# Substitutions in an antibody Fv against a Hahella thioredoxin-family protein

The target was a Hahella protein of the thiol-disulfide isomerase and thioredoxin family, possibly a single domain of it.

Target sequence: MRTFKLYGTLGCHLCDLAEEVINDVLEANPDALNFITLAKVDISDSDDLMTAYAERIPVLACAETQAELAWPFDHQAFVNFLNQNLR

Starting antibody Fv: VH: QVQLQQSGAELVRPGTSVKMSCKAAGYSSTKYYIGWIKQRPGHGLEWIGDIDPEDGEINYNEKFKVKATLTADTSSVTAYMQLSSLTSEDSAIYYCTRTYKNNAQYWGQGTLVTVSA VL: DIVMTQSPSSLAMSVGQKVTLSCKSSQSLYDSDRGRRNLAWYQQKPGQSPKMLVYFGFLLFSGVPDRFIGSGSGTDFTLTISSVQAEDLADYFCQQSLQLPLTFGAGTKLELK

Modelled complex:
């Protein structure tokens, strides 16, 4: 089980677009949720997260591999990122 | 788990109306529309329109705006299409679909309409 | 209205062969703001309703075998069946999902030798 985190904040238009890309892919592949966990993380909840990500959101990260995918990304880039970071 | 069950075949006379149903079943947390598509031999697939079963928003293909009337009953999760002033050009199979951002992910079994003098 | 043009109109193939079906749109189906390729592919077997194979150009719908491969962008799209199976006998339709009215190609009939 791989853990993916989408770093962003409320009122972030680019974060909303990134979430739409992710949701489109997961709508096609609902069984993927048997192998991954996806969580949205609001960076405003942590001074450490603000320092790491405030200028970079939205960013998708795999907790286990520490790989990151920064916006912009499309459906294919997201799918490639998942495949590169699955067991 | 998403299932679309359409009403049965209709044999009708010219100049009359017909109303068919599409009952959606299954879990969904995402916004979707119930779409309607006409299929005749030699004419391919034609999109008629769609309706959001939760808020009643309707979109029509201009070609069908006078012919077809889309409605929905949110309590039974059923969409309806009425075809009016029937002619032989209306003889076709009519599919309902569940669509996600204009993609018809799930299709009903179809309702055959035959208009015969 | 966006016109969808499919080729070939029909094709006969043997099991195990690679098949490539073409779909062209009268205008670009790419939405750069959303990163979407607004093209879907459907399969319709004889006597059955259509089934979605691919949407947004290349996303494989749930339960569809991975021998079906959508590709392309802009106005030129393809559906490839990497190794045709007997159950792939069907009509194949593309559909633009960019704008209303939604429009379909005329279809490609795949026949098996």
């Amino acid at each position: 089980m791989r853990t993916f985190k989408l770093y962003g904040t409320l009122g972030c238009h680019l974060c909303d677009l990134a979430e739409e890309v992710i949701n489109d892919v997961l709508e096609a592949n609902p069984d993927a949720l048997n192998f991954i966990t996806l969580a949205k993380v609001d960076i405003s909840d942590s001074d450490d997260l603000m320092t790491a990500y405030a200028e970079r959101i939205p960013v998708l990260a795999c907790a286990e591999t520490q790989a990151e995918l920064a916006w912009p990304f499309d459906h294919q880039a997201f799918v490639n990122f998942l495949n590169q970071n699955l067991r | 788990q998403v299932q679309l069950q359409q009403s049965g075949a209709e044999l009708v006379r010219p100049g009359t109306s017909v109303k068919m149903s599409c009952k959606a079943a299954g879990y969904s947390s995402t916004k979707y529309y119930i779409g309607w598509i006409k299929q005749r031999p030699g004419h391919g697939l034609e999109w008629i329109g769609d309706i959001d079963p939760e808020d009643g928003e309707i979109n029509y293909n201009e070609k069908f705006k006078v012919k077809a009337t889309l409605t929905a009953d949110t309590s039974s999760v059923t969409a309806y299409m009425q075809l009016s002033s029937l002619t032989s050009e209306d003889s076709a199979i009519y599919y309902c679909t569940r669509t996600y951002k204009n993609n018809a992910q799930y299709w009903g079994q179809g309702t055959l309409v035959t208009v015969s003098a | 209205d966006i016109v969808m043009t499919q080729s070939p109109s029909s094709l006969a193939m043997s099991v195990g062969q690679k098949v490539t079906l073409s779909c062209k749109s009268s205008q670009s189906l790419y939405d750069s703001d959303r990163g979407r390729r607004n093209l879907a592919w459907y399969q319709q077997k004889p006597g059955q309703s259509p089934k979605m194979l691919v949407y947004f150009g290349f996303l494989l719908f749930s339960g569809v075998p991975d021998r079906f491969i959508g590709s392309g962008s802009g106005t030129d799209f393809t559906l490839t069946i990497s190794s045709v199976q007997a159950e792939d006998l069907a009509d194949y339709f593309c559909q633009q999902s960019l704008q209303l009215p939604l429009t379909f190609g005329a279809g490609t009939k795949l026949e098996l030798k």

The site combined helical target residues (Leu17, Glu20, Val21, Asn23, Asp24, Val25, Glu27, Ala28, His75, Gln76 and Val79) with loop residues (Asn29, Trp71, Pro72, Phe73 and Asp74). All structures and outcomes here came from computed predictions, and no affinity was measured.

HC and LC mark the binder's heavy and light chains, each numbered sequentially rather than by an antibody scheme. Every variant was made from the running best and compared with it. At first this was the starting Fv, which could not be placed reliably on the target.

## Variant 1: HC Tyr100Lys and LC Arg34His

HC Tyr100 in CDR-H3 became lysine, and LC Arg34 in CDR-L1 became histidine. Neither had assignable contacts beforehand. The variant was predicted to bind worse and was dropped. Its placement was also uncertain, so contacts could not explain the decline.

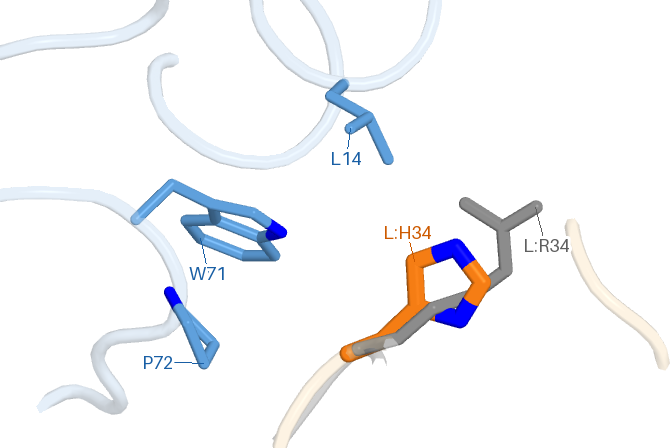
LC Arg34His near target Leu14, Trp71 and Pro72, with the old binder laid onto the new pose, the old side chain gray, the new one orange and target residues blue. Only one of the repeated predictions is pictured each time, with dashes for its possible hydrogen bonds; some don't hold up in repeat predictions, and the text doesn't count them.

## Variant 2: LC Gly35Leu

Leucine replaced LC Gly35 in CDR-L1, a residue with no side chain and no established partners. Predicted affinity rose sharply, and this variant became the running best.

The Fv now had a defined pose, with LC Leu35 lying against target Trp71, Pro72, Phe73 and Asp74. Leucine probably supplied a nonpolar anchor against the rings of this loop, covering surface that glycine could not reach.

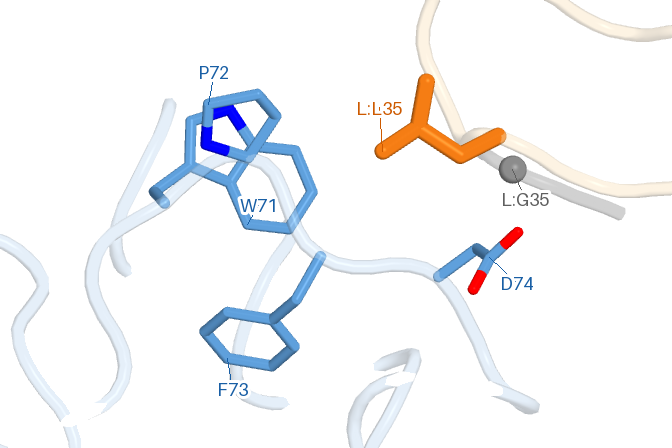
LC Gly35Leu beside target Trp71, Pro72, Phe73 and Asp74.

## Variant 3: LC Asp33Arg and LC Leu35Phe

Both substitutions fell in CDR-L1, where LC Asp33 had grazed target Leu17 and Trp71, and LC Leu35 had covered the target loop from Trp71 to Asp74. The result was a poorer predicted binder and was set aside.

LC Arg33 only brushed target Leu17. LC Phe35 kept target Trp71, Pro72 and Asp74 but lost Phe73. A flat, rigid ring may have fitted the loop less well than leucine, although the arginine could also have contributed.

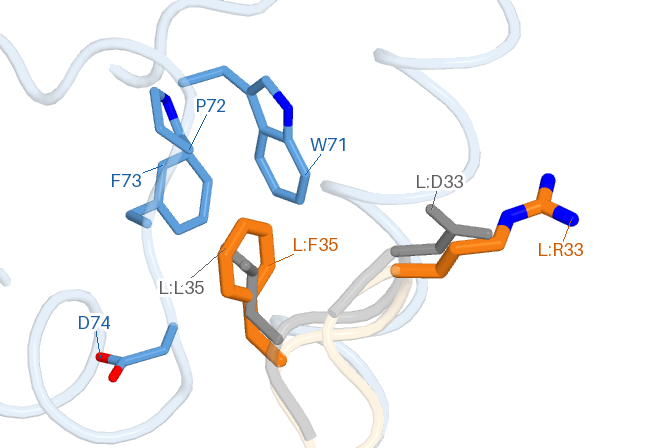
LC Leu35Phe and LC Asp33Arg with target Trp71, Pro72, Phe73 and Asp74.

## Variant 4: HC Tyr100Arg and LC Tyr55Phe

HC Tyr100 had hydrogen-bonded to target Asp24 and rested against Asp24 and Glu27. LC Tyr55, a framework residue, had hydrogen-bonded to the backbone of target Asp24 and Ala28 while leaning on Ala28. With arginine and phenylalanine in their places, predicted affinity fell steeply, and neither was kept.

No dependable pose remained. Arginine might seem a natural partner for an acidic helix, but matching charge need not replace a ring's shape. The pair left the responsibility of each substitution open.

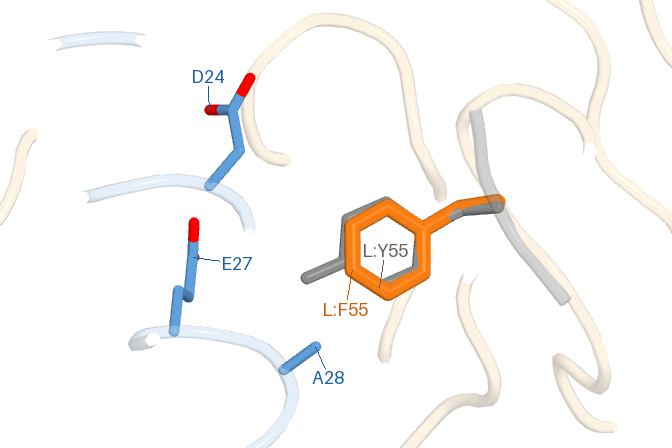
LC Tyr55Phe near target Asp24, Glu27 and Ala28.

## Variant 5: HC Tyr100Met and LC Tyr55Met

The same tyrosines, which between them had engaged target Asp24, Glu27 and Ala28, both became methionine. This variant was predicted to bind worse, so the running best stood.

LC Met55 still lay against target Ala28, whereas HC Met100 scarcely reached Glu27. The tyrosines' hydrogen bonds were gone. The loosened hold on the helix was a plausible cause, though the cost could not be divided between the positions.

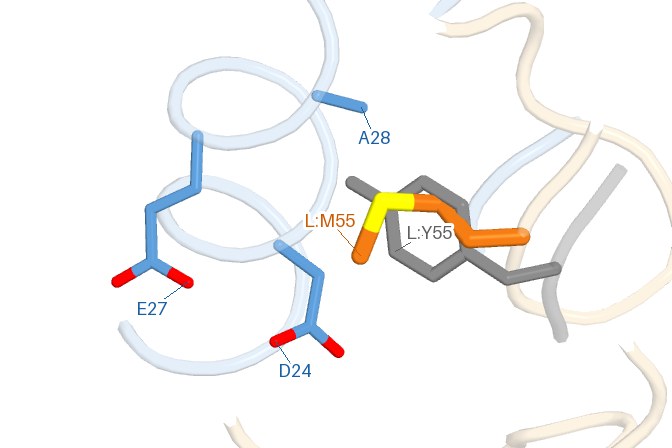
LC Tyr55Met near target Asp24, Glu27 and Ala28.

## Variant 6: LC Arg37Tyr and LC Phe58Tyr

Tyrosine replaced both LC Arg37 in CDR-L1, which had formed a salt bridge with target Asp74, and LC Phe58 in CDR-L2, which had rested on target His75 and Gln76. The variant was a much poorer predicted binder and was discarded.

The Fv could no longer be placed with confidence. Loss of the charge pair, an awkwardly placed new hydroxyl, or both might have been responsible.

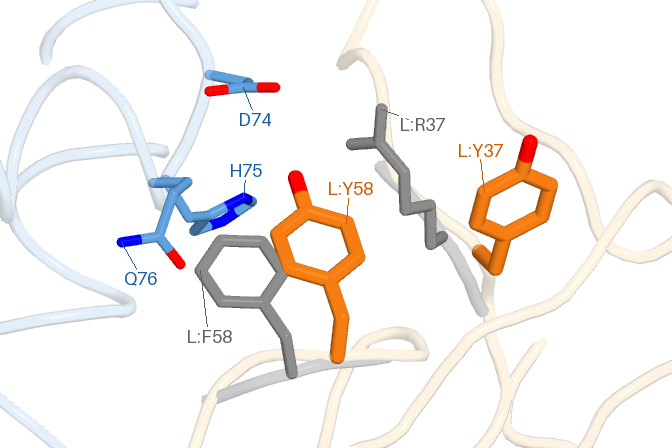
LC Phe58Tyr and LC Arg37Tyr with target Asp74, His75 and Gln76.

## Variant 7: LC Phe58Leu

Here LC Phe58 alone changed, giving up the ring that had met target His75 and Gln76. Predicted affinity was about the same, and phenylalanine stayed in the running best.

LC Leu58 retained the contact with target Gln76 but not His75. A smaller hydrophobic side chain apparently sufficed here.

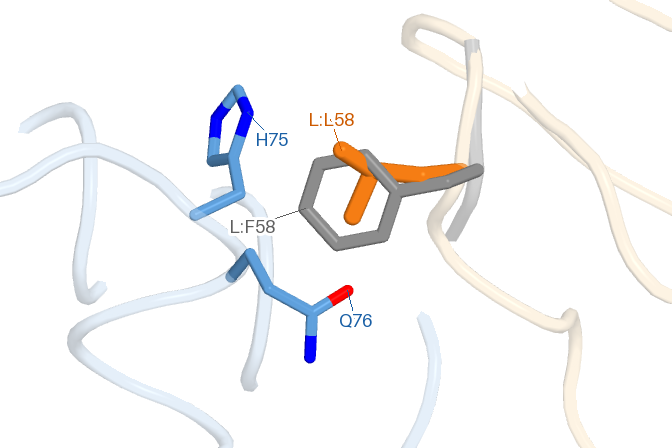
LC Phe58Leu beside target His75 and Gln76.

## Variant 8: LC Arg34Lys and LC Leu35Arg

LC Arg34, a salt-bridge partner of target Glu20, became lysine. LC Leu35, seated on the target loop from Trp71 to Asp74, became arginine. The pair was predicted to bind far worse and was not carried forward.

The pose shifted. LC Lys34 preserved the salt bridge, but LC Arg35 merely skimmed target residues Trp71 to His75. This pointed toward the exchange of a nonpolar anchor for a charged side chain as the likelier cause, without isolating it.

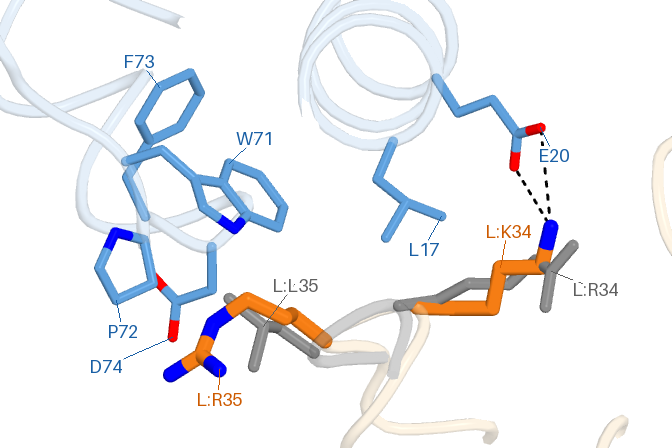
LC Leu35Arg and LC Arg34Lys with target Leu17, Glu20 and Trp71 to Asp74.

## Variant 9: LC Asp33Glu and LC Phe56Lys

LC Asp33, in faint contact with target Leu17 and Trp71, was lengthened to glutamate. LC Phe56 in CDR-L2, which had lain against target Asp24 and His75, became lysine. Predicted affinity fell a long way, leaving the running best unchanged.

There was no trustworthy pose to inspect. Removing a ring that spanned both helical parts of the site seemed more disruptive than lengthening a peripheral acid, but neither substitution was tested alone.

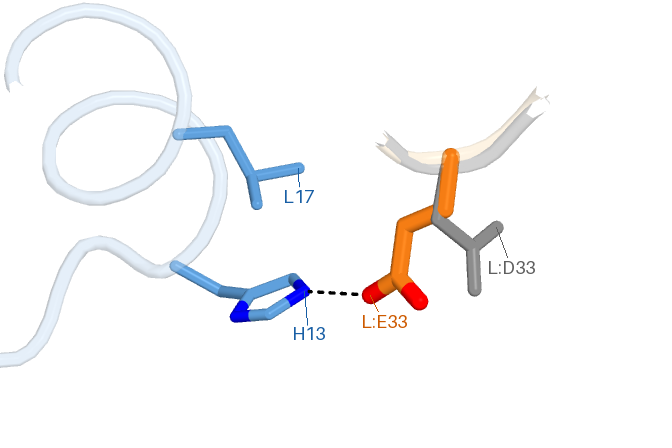
LC Asp33Glu near target His13 and Leu17.

## Variant 10: LC Leu35Ile and LC Leu59His

Isoleucine replaced LC Leu35 on the target's Trp71 loop. Histidine replaced LC Leu59 in CDR-L2, which had nestled against target Asp24, Val25 and His75. A far poorer predicted binder resulted, and it was dropped.

Its placement was unresolved. Isoleucine branches closer to the backbone than leucine, and histidine is more polar, so either could have spoiled a close nonpolar fit.

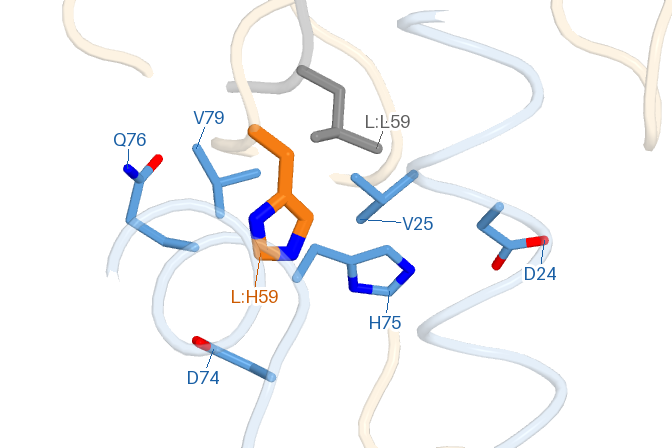
LC Leu59His among target Asp24, Val25, Asp74, His75, Gln76 and Val79.

## Variant 11: LC Asp33Lys

This substitution reversed the charge of LC Asp33, which had only brushed target Leu17 and Trp71. The variant was predicted to bind about equally well and was not adopted.

LC Lys33 made the same glancing contacts. Despite the acidic site, charge at this position seemed to matter little.

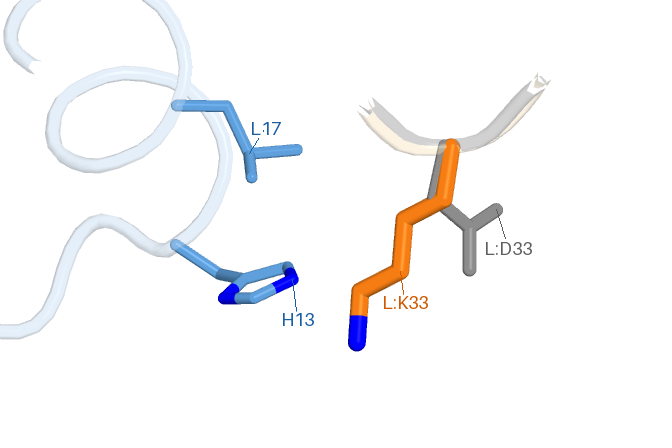
LC Asp33Lys near target His13 and Leu17.

## Variant 12: HC Arg98Thr and HC Tyr100His

Both substitutions lay in CDR-H3. HC Arg98 had lightly touched target Glu27, while HC Tyr100 had hydrogen-bonded to Asp24 and lain across Asp24 and Glu27. Predicted affinity fell heavily, and the running best remained.

The variant had no reliable pose. Histidine is aromatic and can form hydrogen bonds, but it may have lacked tyrosine's reach. Removing a positive charge near target Glu27 could have added to the loss.

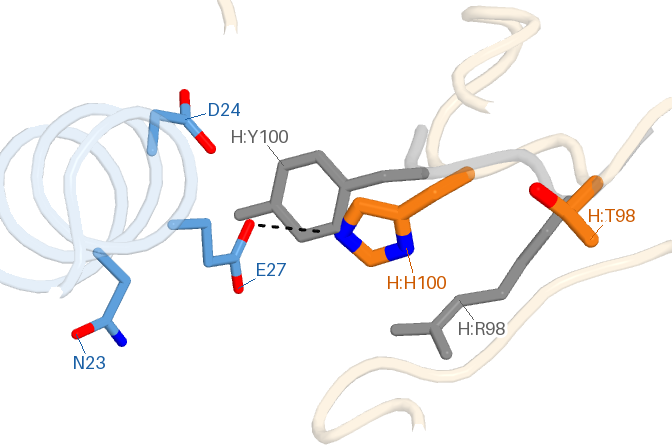
HC Tyr100His and HC Arg98Thr with target Asn23, Asp24 and Glu27.

## Variant 13: HC Gln105Pro and LC Leu35Ile

HC Gln105 in CDR-H3, which had just reached target Glu27, became proline. LC Leu35, on target Trp71 to Asp74, again became isoleucine. This combination was predicted to bind much worse and was rejected.

Again no clear pose emerged. Proline restricts the backbone and might have distorted CDR-H3. Both variants containing LC Ile35 had fared badly, which cast suspicion on it, though each carried another substitution.

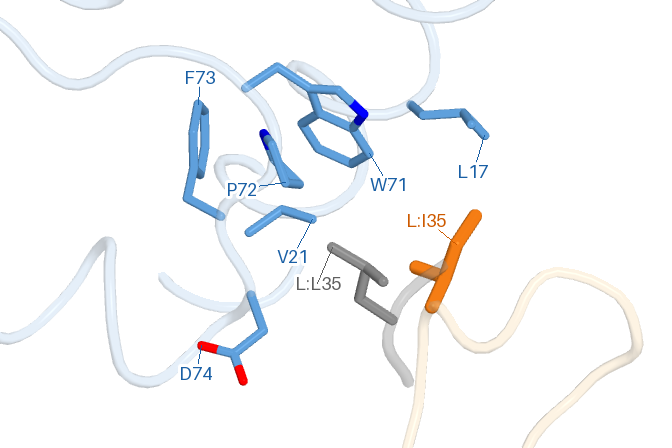
LC Leu35Ile, with the variant laid onto the earlier design's pose, near target Leu17, Val21 and Trp71 to Asp74.

## Variant 14: HC Ser29Phe and LC Asp33Ile

HC Ser29 in CDR-H1, which had no consistent target contact, became phenylalanine. LC Asp33, at the fringe of target Leu17 and Trp71, became isoleucine. The variant was a better predicted binder, and both substitutions entered the running best.

LC Ile33 now sat against target Leu17, while HC Phe29 found no steady partner. Elsewhere, HC Tyr32 gained packing and a hydrogen bond with target Glu27, and HC Gln105 also hydrogen-bonded to Glu27. The salt bridge from LC Arg37 to target Asp74 was lost.

A nonpolar partner plausibly suited target Leu17 better than the charged ones had. However, HC Phe29 might have helped indirectly by adjusting CDR-H1, so the gain belonged to the pair.

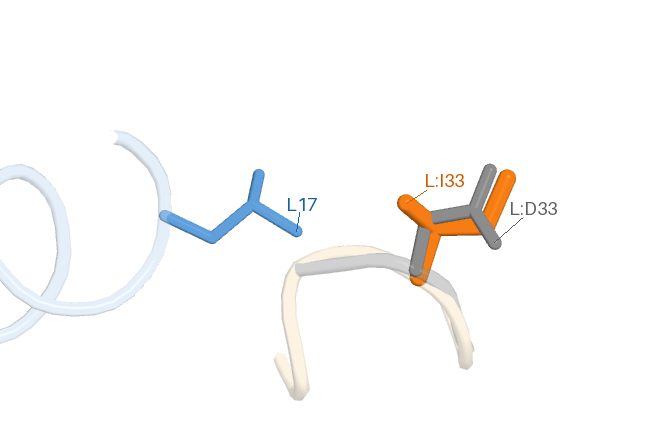
LC Asp33Ile beside target Leu17.

## Variant 15: HC Tyr100Phe

This substitution removed only the hydroxyl of HC Tyr100, the residue that had hydrogen-bonded to target Asp24 and rested on Asp24 and Glu27. Predicted affinity fell, and tyrosine was retained.

HC Phe100 kept the packing but lost the hydrogen bond. This clean comparison suggested that the hydroxyl itself was valuable, consistent with the declines in every other variant that replaced this tyrosine.

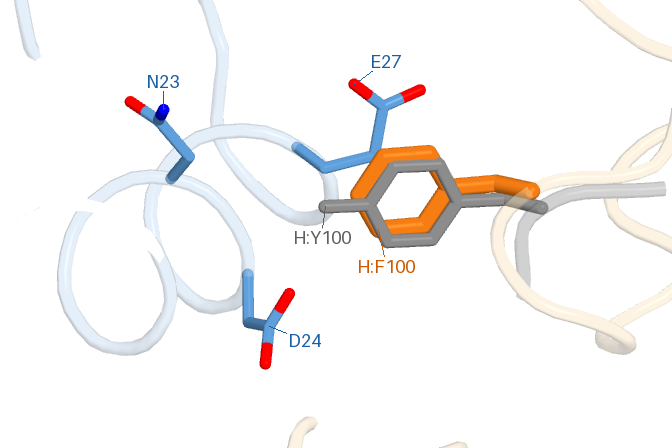
HC Tyr100Phe near target Asn23, Asp24 and Glu27.

## Variant 16: HC Tyr33Asp and LC Tyr55Gly

HC Tyr33 in CDR-H1, without a lasting target contact, became aspartate. LC Tyr55, which had leaned on target Ala28 and hydrogen-bonded to the backbone of Asp24 and Ala28, became glycine. Predicted affinity rose, making this the running best.

Neither new residue engaged the target steadily, but LC Phe61 in CDR-L2 now lay against target Ala28. Removing a bulky side chain may have let that loop settle differently, although the contacts explained the gain only partly and neither substitution was isolated. LC Tyr55 was evidently dispensable in this background, hinting that variants 4 and 5 had suffered more from losing HC Tyr100.

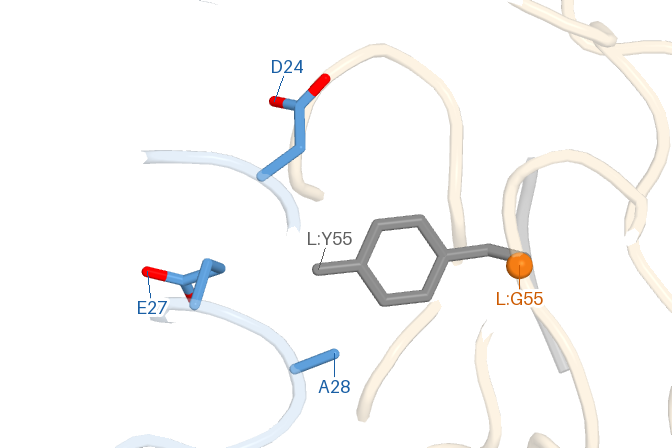
LC Tyr55Gly near target Asp24, Glu27 and Ala28.

## Variant 17: HC Ala104Phe and LC Leu35Phe

Phenylalanine replaced HC Ala104 in CDR-H3, which had no regular target partner, and LC Leu35, which had covered target Trp71 to Asp74. The variant was predicted to bind far worse and was not kept.

As in variant 3, LC Phe35 met target Trp71, Pro72 and Asp74 but missed Phe73, again suggesting a poorer fit. HC Phe104 made no steady target contact, though its bulk might have disturbed the Fv itself.

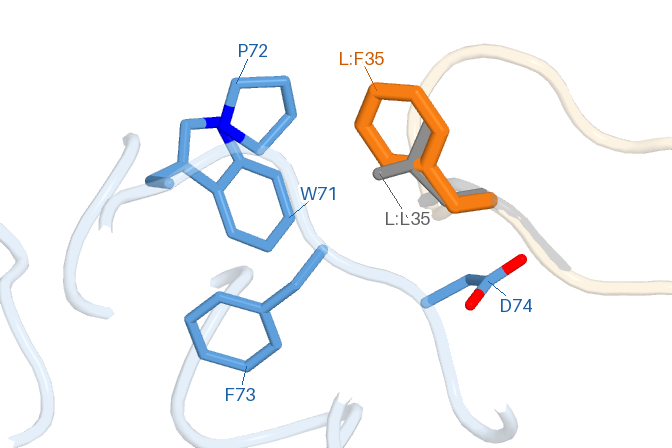
LC Leu35Phe beside target Trp71, Pro72, Phe73 and Asp74.

## The resulting design

Variant 16 was the best overall, carrying HC Ser29Phe, HC Tyr33Asp, LC Asp33Ile, LC Gly35Leu and LC Tyr55Gly. It had a confidently modelled interface and was predicted to bind far better than the starting Fv.

Final sequence: VH: QVQLQQSGAELVRPGTSVKMSCKAAGYSFTKYDIGWIKQRPGHGLEWIGDIDPEDGEINYNEKFKVKATLTADTSSVTAYMQLSSLTSEDSAIYYCTRTYKNNAQYWGQGTLVTVSA VL: DIVMTQSPSSLAMSVGQKVTLSCKSSQSLYDSIRLRRNLAWYQQKPGQSPKMLVGFGFLLFSGVPDRFIGSGSGTDFTLTISSVQAEDLADYFCQQSLQLPLTFGAGTKLELK

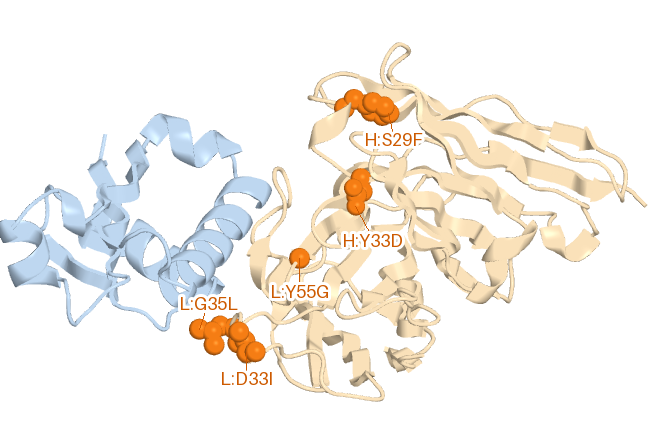
The whole final complex, with the target pale blue, the binder pale orange and side chains that differ from the start as orange spheres.

## What the predictions favored against this target

The clearest preference was for leucine at LC 35, against the target loop from Trp71 to Asp74. Introducing it alone gave a large predicted gain. Other nonpolar contacts came from LC Ile33 on target Leu17, LC Phe56 on Asp24 and His75, LC Leu59 on Val25, Ala28 and His75, and LC Phe61 on Ala28. LC Phe58 met target His75, Gln76 and Val79, although leucine had been tolerated there.

Along the target's acidic helix, the favored design offered hydrogen-bond donors and positive charges. HC Tyr100, the best supported of these, bonded to target Asp24. Salt bridges joined LC Arg34 to target Glu20, LC Arg36 to Glu20 and Asp24, HC Lys101 to Asp24, and HC Arg98 to Glu27. HC Tyr32 and HC Gln105 hydrogen-bonded to target Glu27, while the backbones of LC Leu60 and LC Ser62 bonded to target Asn29 and Ala28, respectively. Most of these contacts were never tested individually.

The predictions argued against removing the hydroxyl of HC Tyr100. Less directly, through paired substitutions, they disfavored replacing that tyrosine with a positive charge, putting aromatic, charged or beta-branched residues at LC 35, and making LC 56 or LC 59 polar. They did not require every hydrogen bond or salt bridge to survive, since those of LC Tyr55 and LC Arg37 were lost in variants that improved. Overall, they favored well-fitted hydrophobic side chains on the target's nonpolar patches, with donors and basic residues placed where they could reach its carboxylates.